The binder covered a varied stretch of its target, a pyridoxamine 5'-phosphate oxidase N-terminal domain-containing protein from Actinomycetes. That surface included a loop rich in aromatic side chains, histidine-bearing strands, and a charged patch at the start of a helix. The 65-residue minibinder met it with its first two helices.

Target sequence: MTEQEPETRLDQRYSDPDARATPWADAESLLASAELFWISTVRPDGRPHVTPLPAVWAHGALHFCTGPEERKARNLAHNPHVTLTTGTNIWDKGYDLVVEGEAVRVTDDTRLRELAAAWEAKYGDFWRFEVRDGYFHHGPGHAVVYAVAPRTVFGFGKGQPFSQTRWRF

Starting binder: MKSRAYQLLEENPTLLFQVMGKSDEAFGNFFIRFMAAQKLYEAGDEEGAVEILEKLYDMQKKFLS

Here is the predicted structure of the unmutated complex.
Amino acid sequence: MTEQEPETRLDQRYSDPDARATPWADAESLLASAELFWISTVRPDGRPHVTPLPAVWAHGALHFCTGPEERKARNLAHNPHVTLTTGTNIWDKGYDLVVEGEAVRVTDDTRLRELAAAWEAKYGDFWRFEVRDGYFHHGPGHAVVYAVAPRTVFGFGKGQPFSQTRWRF
Amino acid sequence: MKSRAYQLLEENPTLLFQVMGKSDEAFGNFFIRFMAAQKLYEAGDEEGAVEILEKLYDMQKKFLS
């Protein structure tokens, strides 16, 4: 898995004449700060499943956790392709991001402790996880953690100037 | 000592993590409510936070029962 700079392209067909491609560093900052994501996974029969959740940007990937028996986890066992989206639900302001990639489970406890610290930093002290045996733990519950390294990312700048940027990794 | 809002903020995540093990949709709904309450608390609106968190606690207990 590489942390290389992506190929960045402004789609001039769908961007205002004075728009510029959004630098990847700006997209990274948005991924790091965005509170709420929508994750899309694919059921075995091809129907999409979409739910909201927290996510953390670290080490060049977007991370989420889930109970192993949840629909998204079962979907990912059959098809690791996933989309995570974040943005605003208004027409004329903000920036929307679509992250496409494959979900890969994180099982290394050292990496998981780094992610747990990042989670607490982003979402607050009440979201403290313990790490052991390749899982996040909180009380009697446990969760698996997935990393989604971006393969393709789309960005939609809303308002003047309107822009559409694509990053490919 | 810890306020009522703070106590509820400490208690609800334990239930949320159990909900996460059972339902994507329930977790999504309950997580959104928890984060809204946490924001009210951080802004100093502890009464608003308590209102959300008491309902959330009851919802989670019913779901897990």

All structures and binding outcomes here came from a prediction model, and none was measured in the lab.

## Step 1: Both contact helices

The changes were L16->K + F17->L + E25->G. In helix 1, L16 lay against target W127, and F17 nestled among target F129, F136, H137, H138 and G141 to A143. In helix 2, E25 hydrogen-bonded to target H49 and touched T51. Put simply, the trio was predicted to make the binder stick far less tightly.

The binder shifted. K16 bonded to the target F126 backbone, but L17 lost target F136 and H137, and G25 kept almost no contact. A less filled pocket and a missing hydrogen bond were both plausible causes.

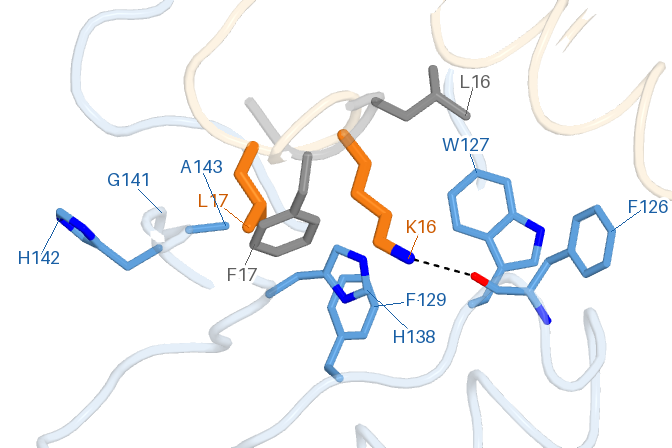
F17->L and L16->K near target W127, F129 and H138, with old side chains gray, new ones orange and target residues blue. Dashes in these pictures mark polar contacts in a single prediction; the text goes by what most predictions agree on, which may be fewer bonds.

## Step 2: Along helix 2

Next came G28->L + K39->R. G28 only grazed target P52, while K39 formed a salt bridge with target E35. With these introduced, the model showed far looser binding.

It could no longer place the binder reliably. Arginine kept the positive charge, so my guess would be that leucine found no room where glycine had been.

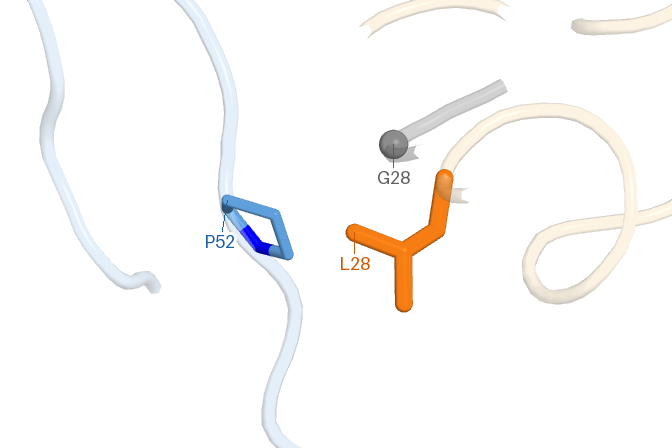
G28->L beside target P52.

## Step 3: Early helix 1

In Y6->E + T14->V, the tyrosine had rested on target F126 and the threonine had hydrogen-bonded to target H138. The model reported essentially unaltered binding.

E6 scarcely reached target F126, and V14 simply leaned on H138. Neither the original ring nor the hydrogen bond seemed essential.

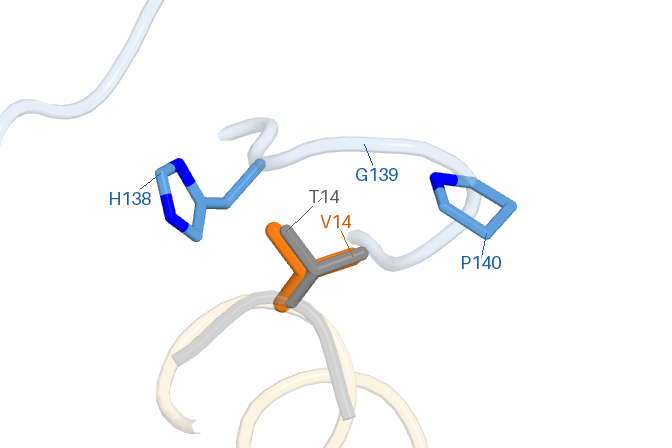
T14->V near target H138 and P140.

## Step 4: Positions 13 and 21

P13->K + G21->R replaced a proline touching target F126 and a glycine skimming target G67, E69 and E70. Compared with the running best, this was predicted to reduce affinity.

K13 reached target F126 and H138, and R21 touched target G141. The lysine also sat near target R128, so repulsion between positive charges may have contributed.

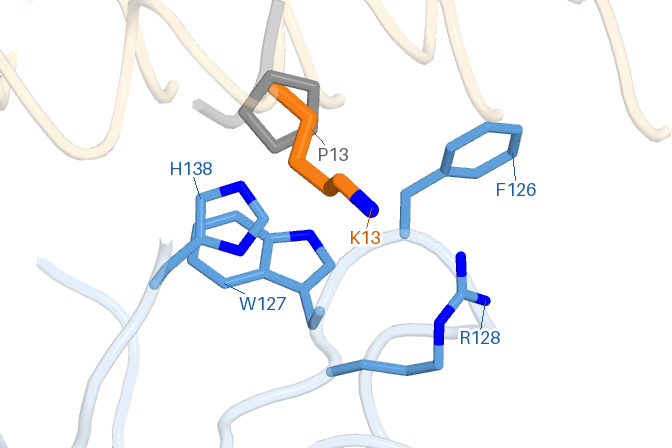
P13->K among target F126, R128 and H138.

## Step 5: Further down helix 2

Before F34->Y + K39->L, F34 contacted target F126 and W127, and K39 paired with target E35. From what the model said, the changes likely diminished binding.

Y34 retained only target W127, and L39 had no lasting partner. Losing either the aromatic contact or the salt bridge could have explained it.

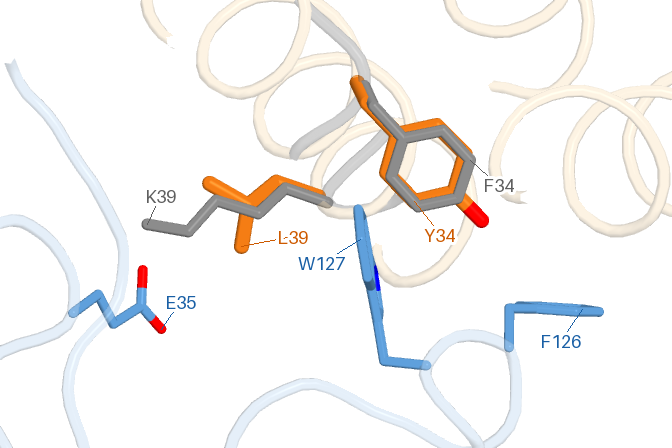
F34->Y and K39->L with target E35, F126 and W127.

## Step 6: Positions 6 and 33

Y6->R + R33->Q altered one residue lying on target F126 and one with no regular target contact. In short, the pair was predicted to make the binder stick more tightly, and this became the running best.

R6 still lay on target F126, and Q33 stayed out of contact. The unchanged Q38 gained packing on target F126 and a hydrogen bond to W127. Helix 2 may have settled better against that loop, though neither change could be credited alone.

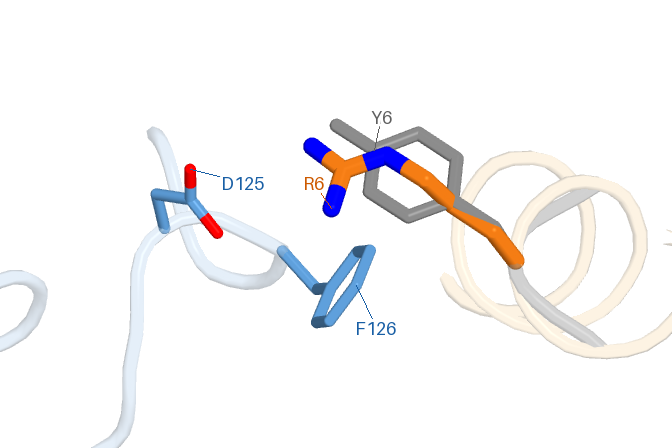
Y6->R beside target D125 and F126.

## Step 7: The start of helix 2

This step tried D24->L + F27->Y. D24 formed a salt bridge with target K72 and hydrogen bonds to the backbone of R71 and K72, while F27 sat on target P54. Once these went in, predicted binding was much looser.

No dependable binding pose emerged. A carboxylate suits the exposed backbone amides at the start of a helix, and leucine could replace neither those bonds nor the charge. That was the likelier cause, although the added hydroxyl at 27 may also have hurt.

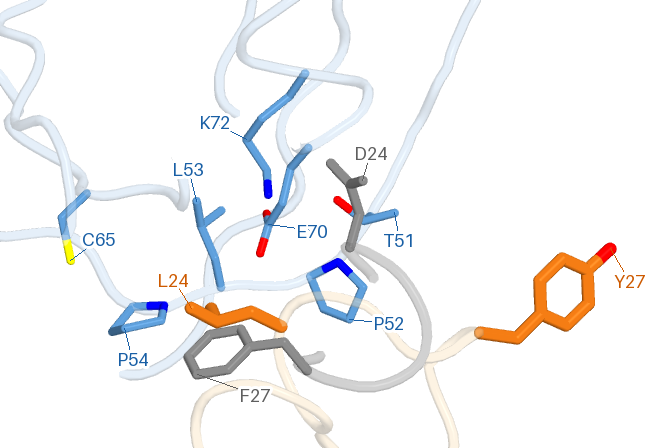
D24->L and F27->Y laid onto the earlier design's pose, near target P54, E70 and K72.

## Step 8: Positions 25 and 31

E25->Q + F31->Y involved the glutamate bonded to target H49 and a ring contacting target P54, Y123 and W127. The model returned severely impaired binding.

Q25 held no consistent contact, and Y31 lost target Y123. Both changes looked conservative, but H49 may have needed a charged partner, and the largely nonpolar site around 31 may have disfavored a hydroxyl.

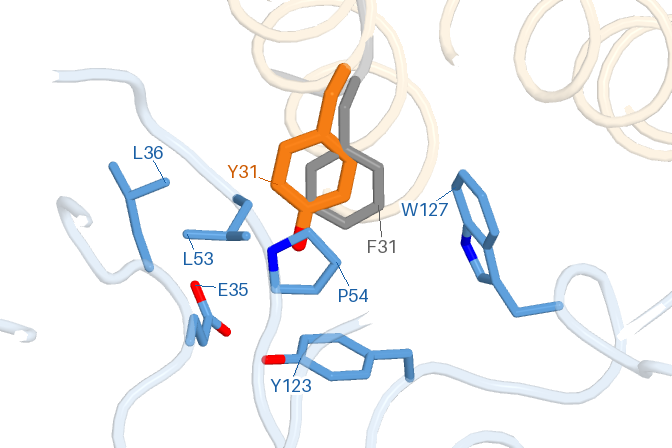
F31->Y among target P54, Y123 and W127.

## Step 9: Positions 13 and 20

For P13->Y + M20->H, the proline had touched target F126 and H138, and the methionine target C65 and T66. Against the running best, the pair was predicted to preserve affinity, and it was not kept.

Y13 added target W127 and a bond to the R128 backbone, while H20 added hydrogen bonds to target G67 and E70. New polar bonds must repay the cost of shedding water, which may be why they brought no gain.

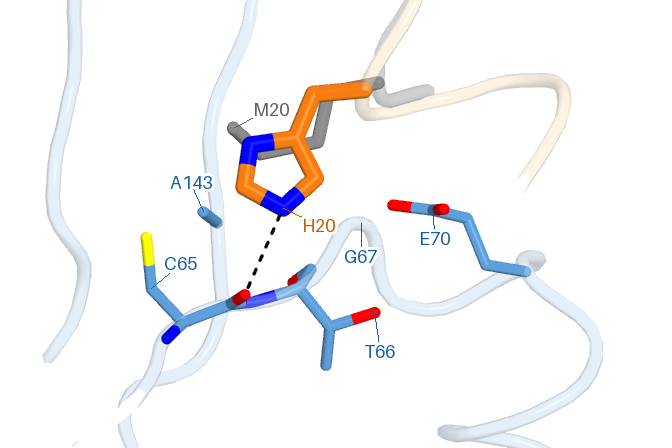
M20->H near target C65, T66, G67 and E70.

## Step 10: Positions 9 and 41

L9->N + Y41->W changed two neighbors of target F126, with L9 pressed against it and Y41 only brushing it. By the model's account, this likely diminished binding sharply.

N9 still touched target F126, but E10 and P13 lost it, and W41 found no stable contact. Asparagine, polar and a poor helix former, probably made a weak cover for that ring.

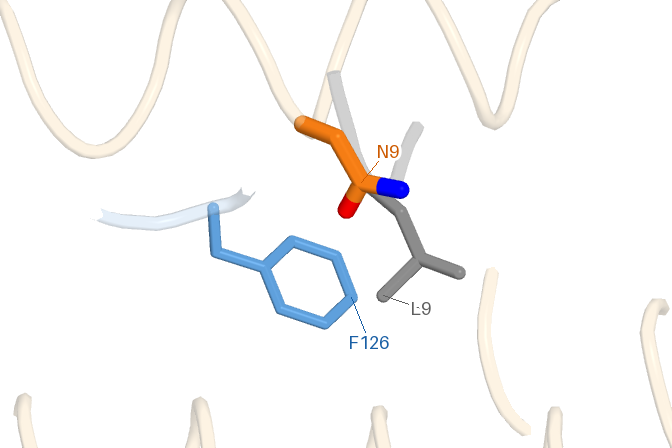
L9->N beside target F126.

## Step 11: Along helix 1

The changes were L9->F + P13->M + G21->Q. L9 contacted target F126, P13 contacted target F126 and H138, and G21 hovered by target G67, E69 and E70. Put simply, the model had the binder sticking more tightly, and all three were carried into the new running best.

F9 stayed on target F126, M13 lay against W127 and H138, and Q21 bonded to the H142 backbone. Elsewhere, R6 gained a salt bridge with target D125, F27 reached target L53 and F31 reached target L36. Larger nonpolar side chains plausibly fitted the aromatic loop better, and removing proline may have steadied the helix.

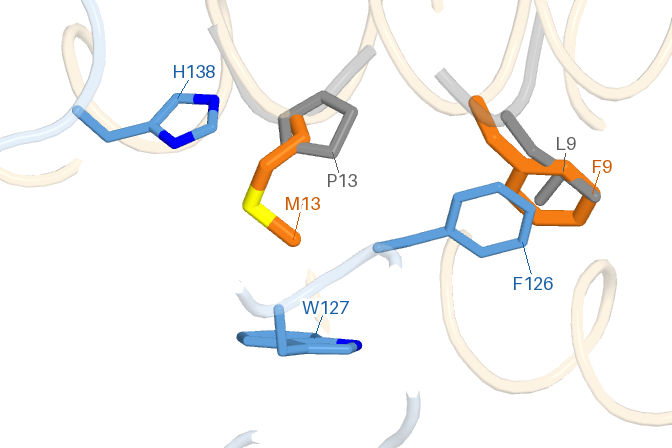
P13->M and L9->F against target F126, W127 and H138.

## Step 12: Late helix 1

Q18->M + Q21->G replaced one glutamine resting on target P140 and another bonded to target H142. With both in place, predicted binding held steady, and the running best stood.

M18 kept target P140, while G21 gave up the hydrogen bond. That hinted that Q21 had contributed little to the previous gain.

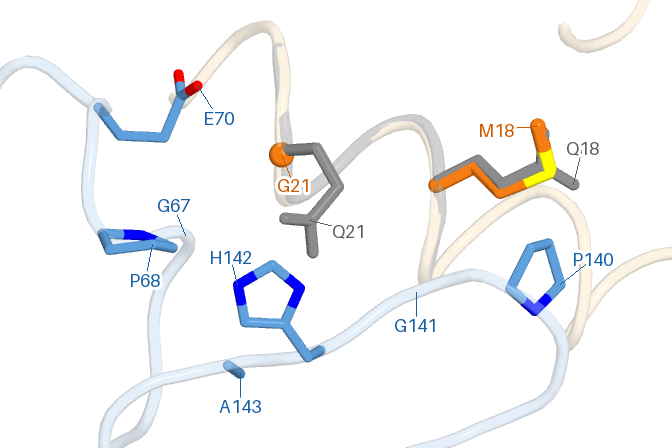
Q21->G and Q18->M near target P140 and H142.

## Step 13: Two phenylalanines

In F9->Y + F27->M, F9 had covered target F126, and F27 had covered target L53 and P54. The model's verdict was impaired binding.

Y9 remained on target F126, whereas M27 left its nonpolar partners for target E70. Either that lost packing or the hydroxyl at 9 could have been responsible.

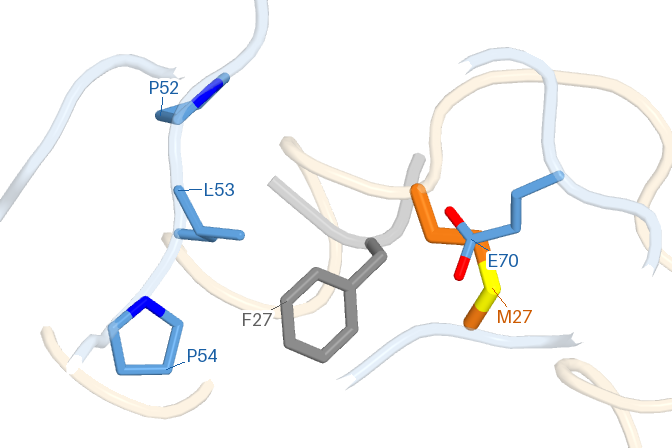
F27->M near target L53, P54 and E70.

## Step 14: Positions 17 and 34

F17->Y + F34->H altered the ring enclosed by target F129, F136, H138, G141 and H142, and the ring on target F126 and W127. Relative to the running best, this was predicted to reduce affinity.

Y17 kept only target F129 and H138, and H34 hardly met its former partners. Both sites appeared to prefer phenylalanine to a more polar ring, though their shares could not be separated.

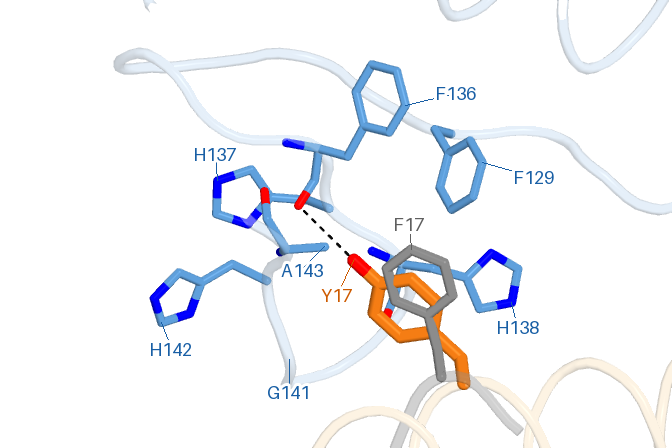
F17->Y among target F129, F136, H138 and H142.

## Step 15: Helices 1 and 3

Q21->G + F63->V removed the side chain bonded to target H142 and shrank a helix 3 residue with no sustained target contact. From what the model said, this likely had no effect, and neither change was kept.

G21 merely skimmed target G67 and E70, and V63 stayed off the interface. As in step 12, the Q21 bond looked dispensable.

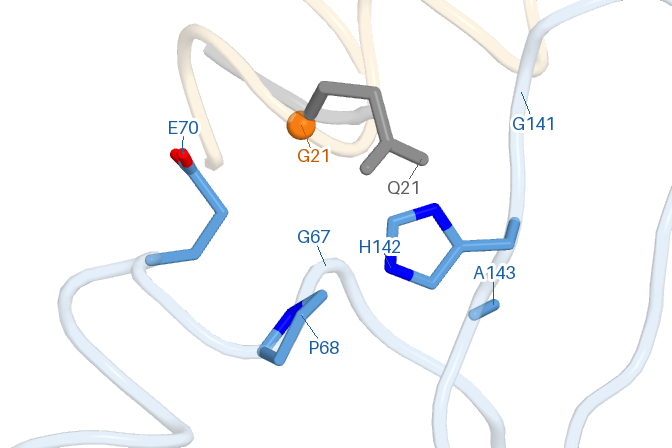
Q21->G near target G67, E70 and H142.

## Step 16: Positions 9 and 14

Before F9->M + T14->D, F9 lay on target F126, and T14 only just reached target H138 and P140. In plain terms, the binder was predicted to stick just as before, so the running best was unchanged.

M9 held target F126, and D14 hydrogen-bonded to H138. Position 9 seemed to need nonpolar bulk more than a ring as such.

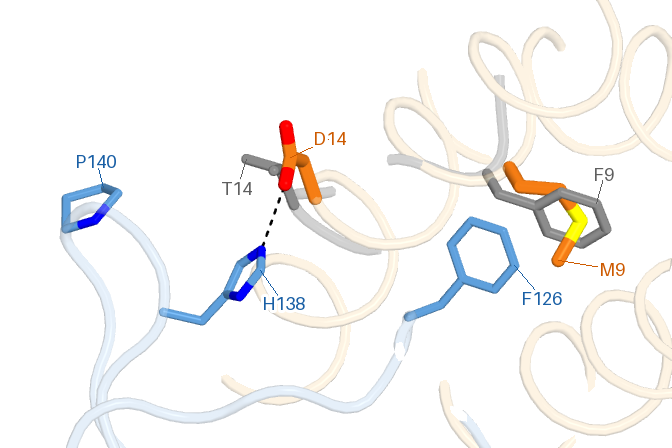
T14->D and F9->M with target F126, H138 and P140.

## Step 17: Positions 20 and 27

M20->Y + F27->H replaced the residues on target C65 and T66 and on target L53 and P54, respectively. On introducing them, the model showed steady binding, and they were not adopted.

Y20 spread across target T66, G67, E70 and A143, while H27 turned to E70, as M27 had. Either Y20 compensated, or the F27 packing mattered less than step 13 suggested.

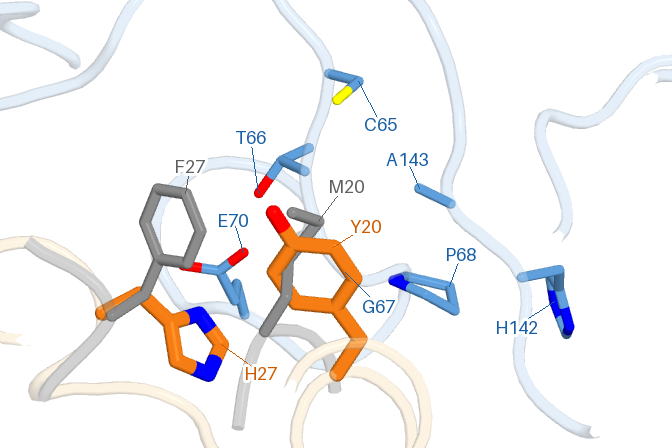
M20->Y and F27->H near target T66, G67 and E70.

## Step 18: Across the two helices

The set was M20->Q + Q21->F + F31->M. M20 touched target C65 and T66, Q21 bonded to target H142, and F31 spanned target L36, L53, P54 and W127. The model gave impaired binding.

Q20 bonded to the backbone of target G67 and H142, and F21 met target P68 and H142. However, M31 lost target L36 and L53, and the unchanged D24 and E25 lost target K72 packing and the H49 bond, respectively. A loosened helix 2 was a reasonable suspect.

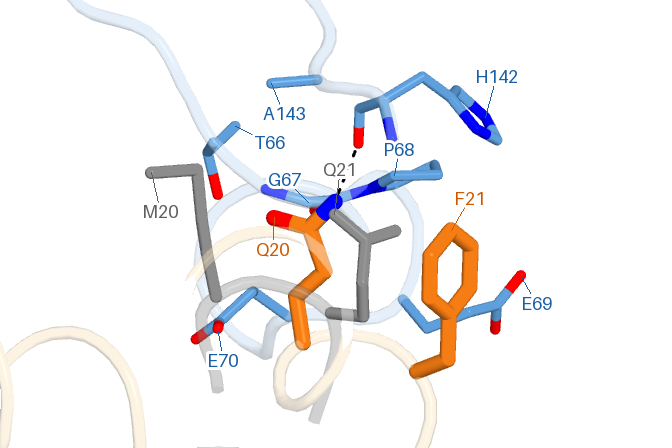
M20->Q and Q21->F near target G67, P68 and H142.

## Step 19: The middle of helix 1

M13->E + T14->L changed a methionine lying on target W127 and H138 and a threonine at the fringe of H138 and P140. Compared with the running best, this was predicted to lower affinity.

E13 hydrogen-bonded to target H138 and L14 leaned on it, while F17, F27 and F31 each lost a partner. Lysine at 13 had also featured in a decline, so this aromatic neighborhood may have disfavored either charge.

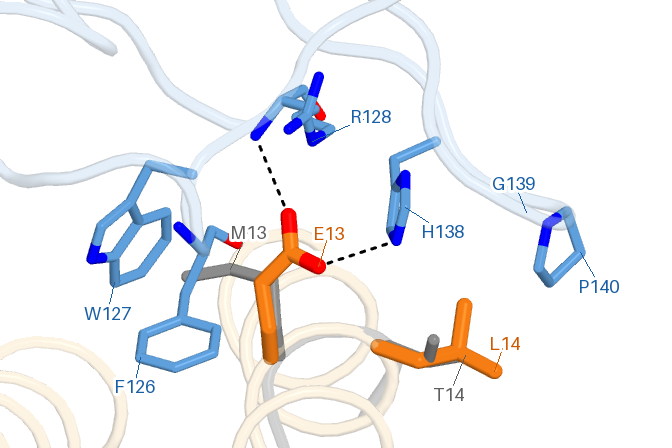
M13->E and T14->L near target F126, W127 and H138.

## What the target wanted

The best design came from step 11 and carried Y6->R + L9->F + P13->M + G21->Q + R33->Q. It was predicted to bind far better than the starting binder, with a confidently modelled interface.

Final binder: MKSRARQLFEENMTLLFQVMQKSDEAFGNFFIQFMAAQKLYEAGDEEGAVEILEKLYDMQKKFLS

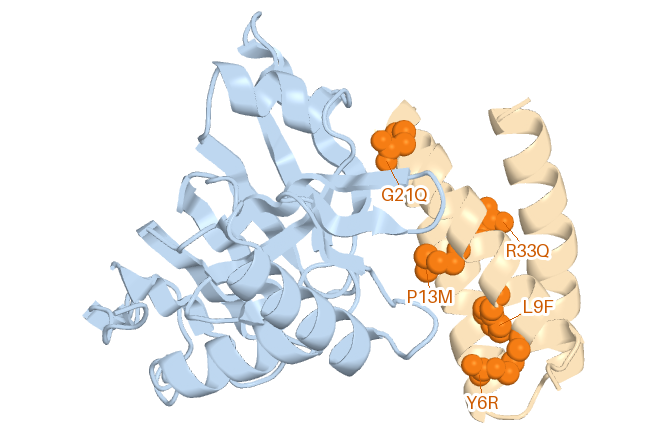
The final complex, with the target pale blue, the binder pale orange and side chains that differ from the start as orange spheres.

Because changes always came in groups, the preferences at single positions were inferences. The predictions favored nonpolar cover for target F126 and W127, with phenylalanine or methionine at binder position 9, methionine at 13 and phenylalanine at 34. They also favored F17 in the pocket by target F129 and H138, and F31 between target P54 and W127.

Among polar contacts, they favored keeping binder D24 at target R71 and K72, E25 at target H49, and K39 at target E35. In the best design, R6 also paired with target D125, and Q38 bonded to target Y123 and W127. Binder positions 14, 18, 20 and 21 accepted some variety, and the evidence at 27 was mixed.

The predictions argued against charge at 13, bulk at 28, polar groups at 9, 17, 31 and 34, and removing the acids at 24 and 25. Extra hydrogen bonds did not reliably improve predicted binding, so preserving the nonpolar packing and those charged anchors came first.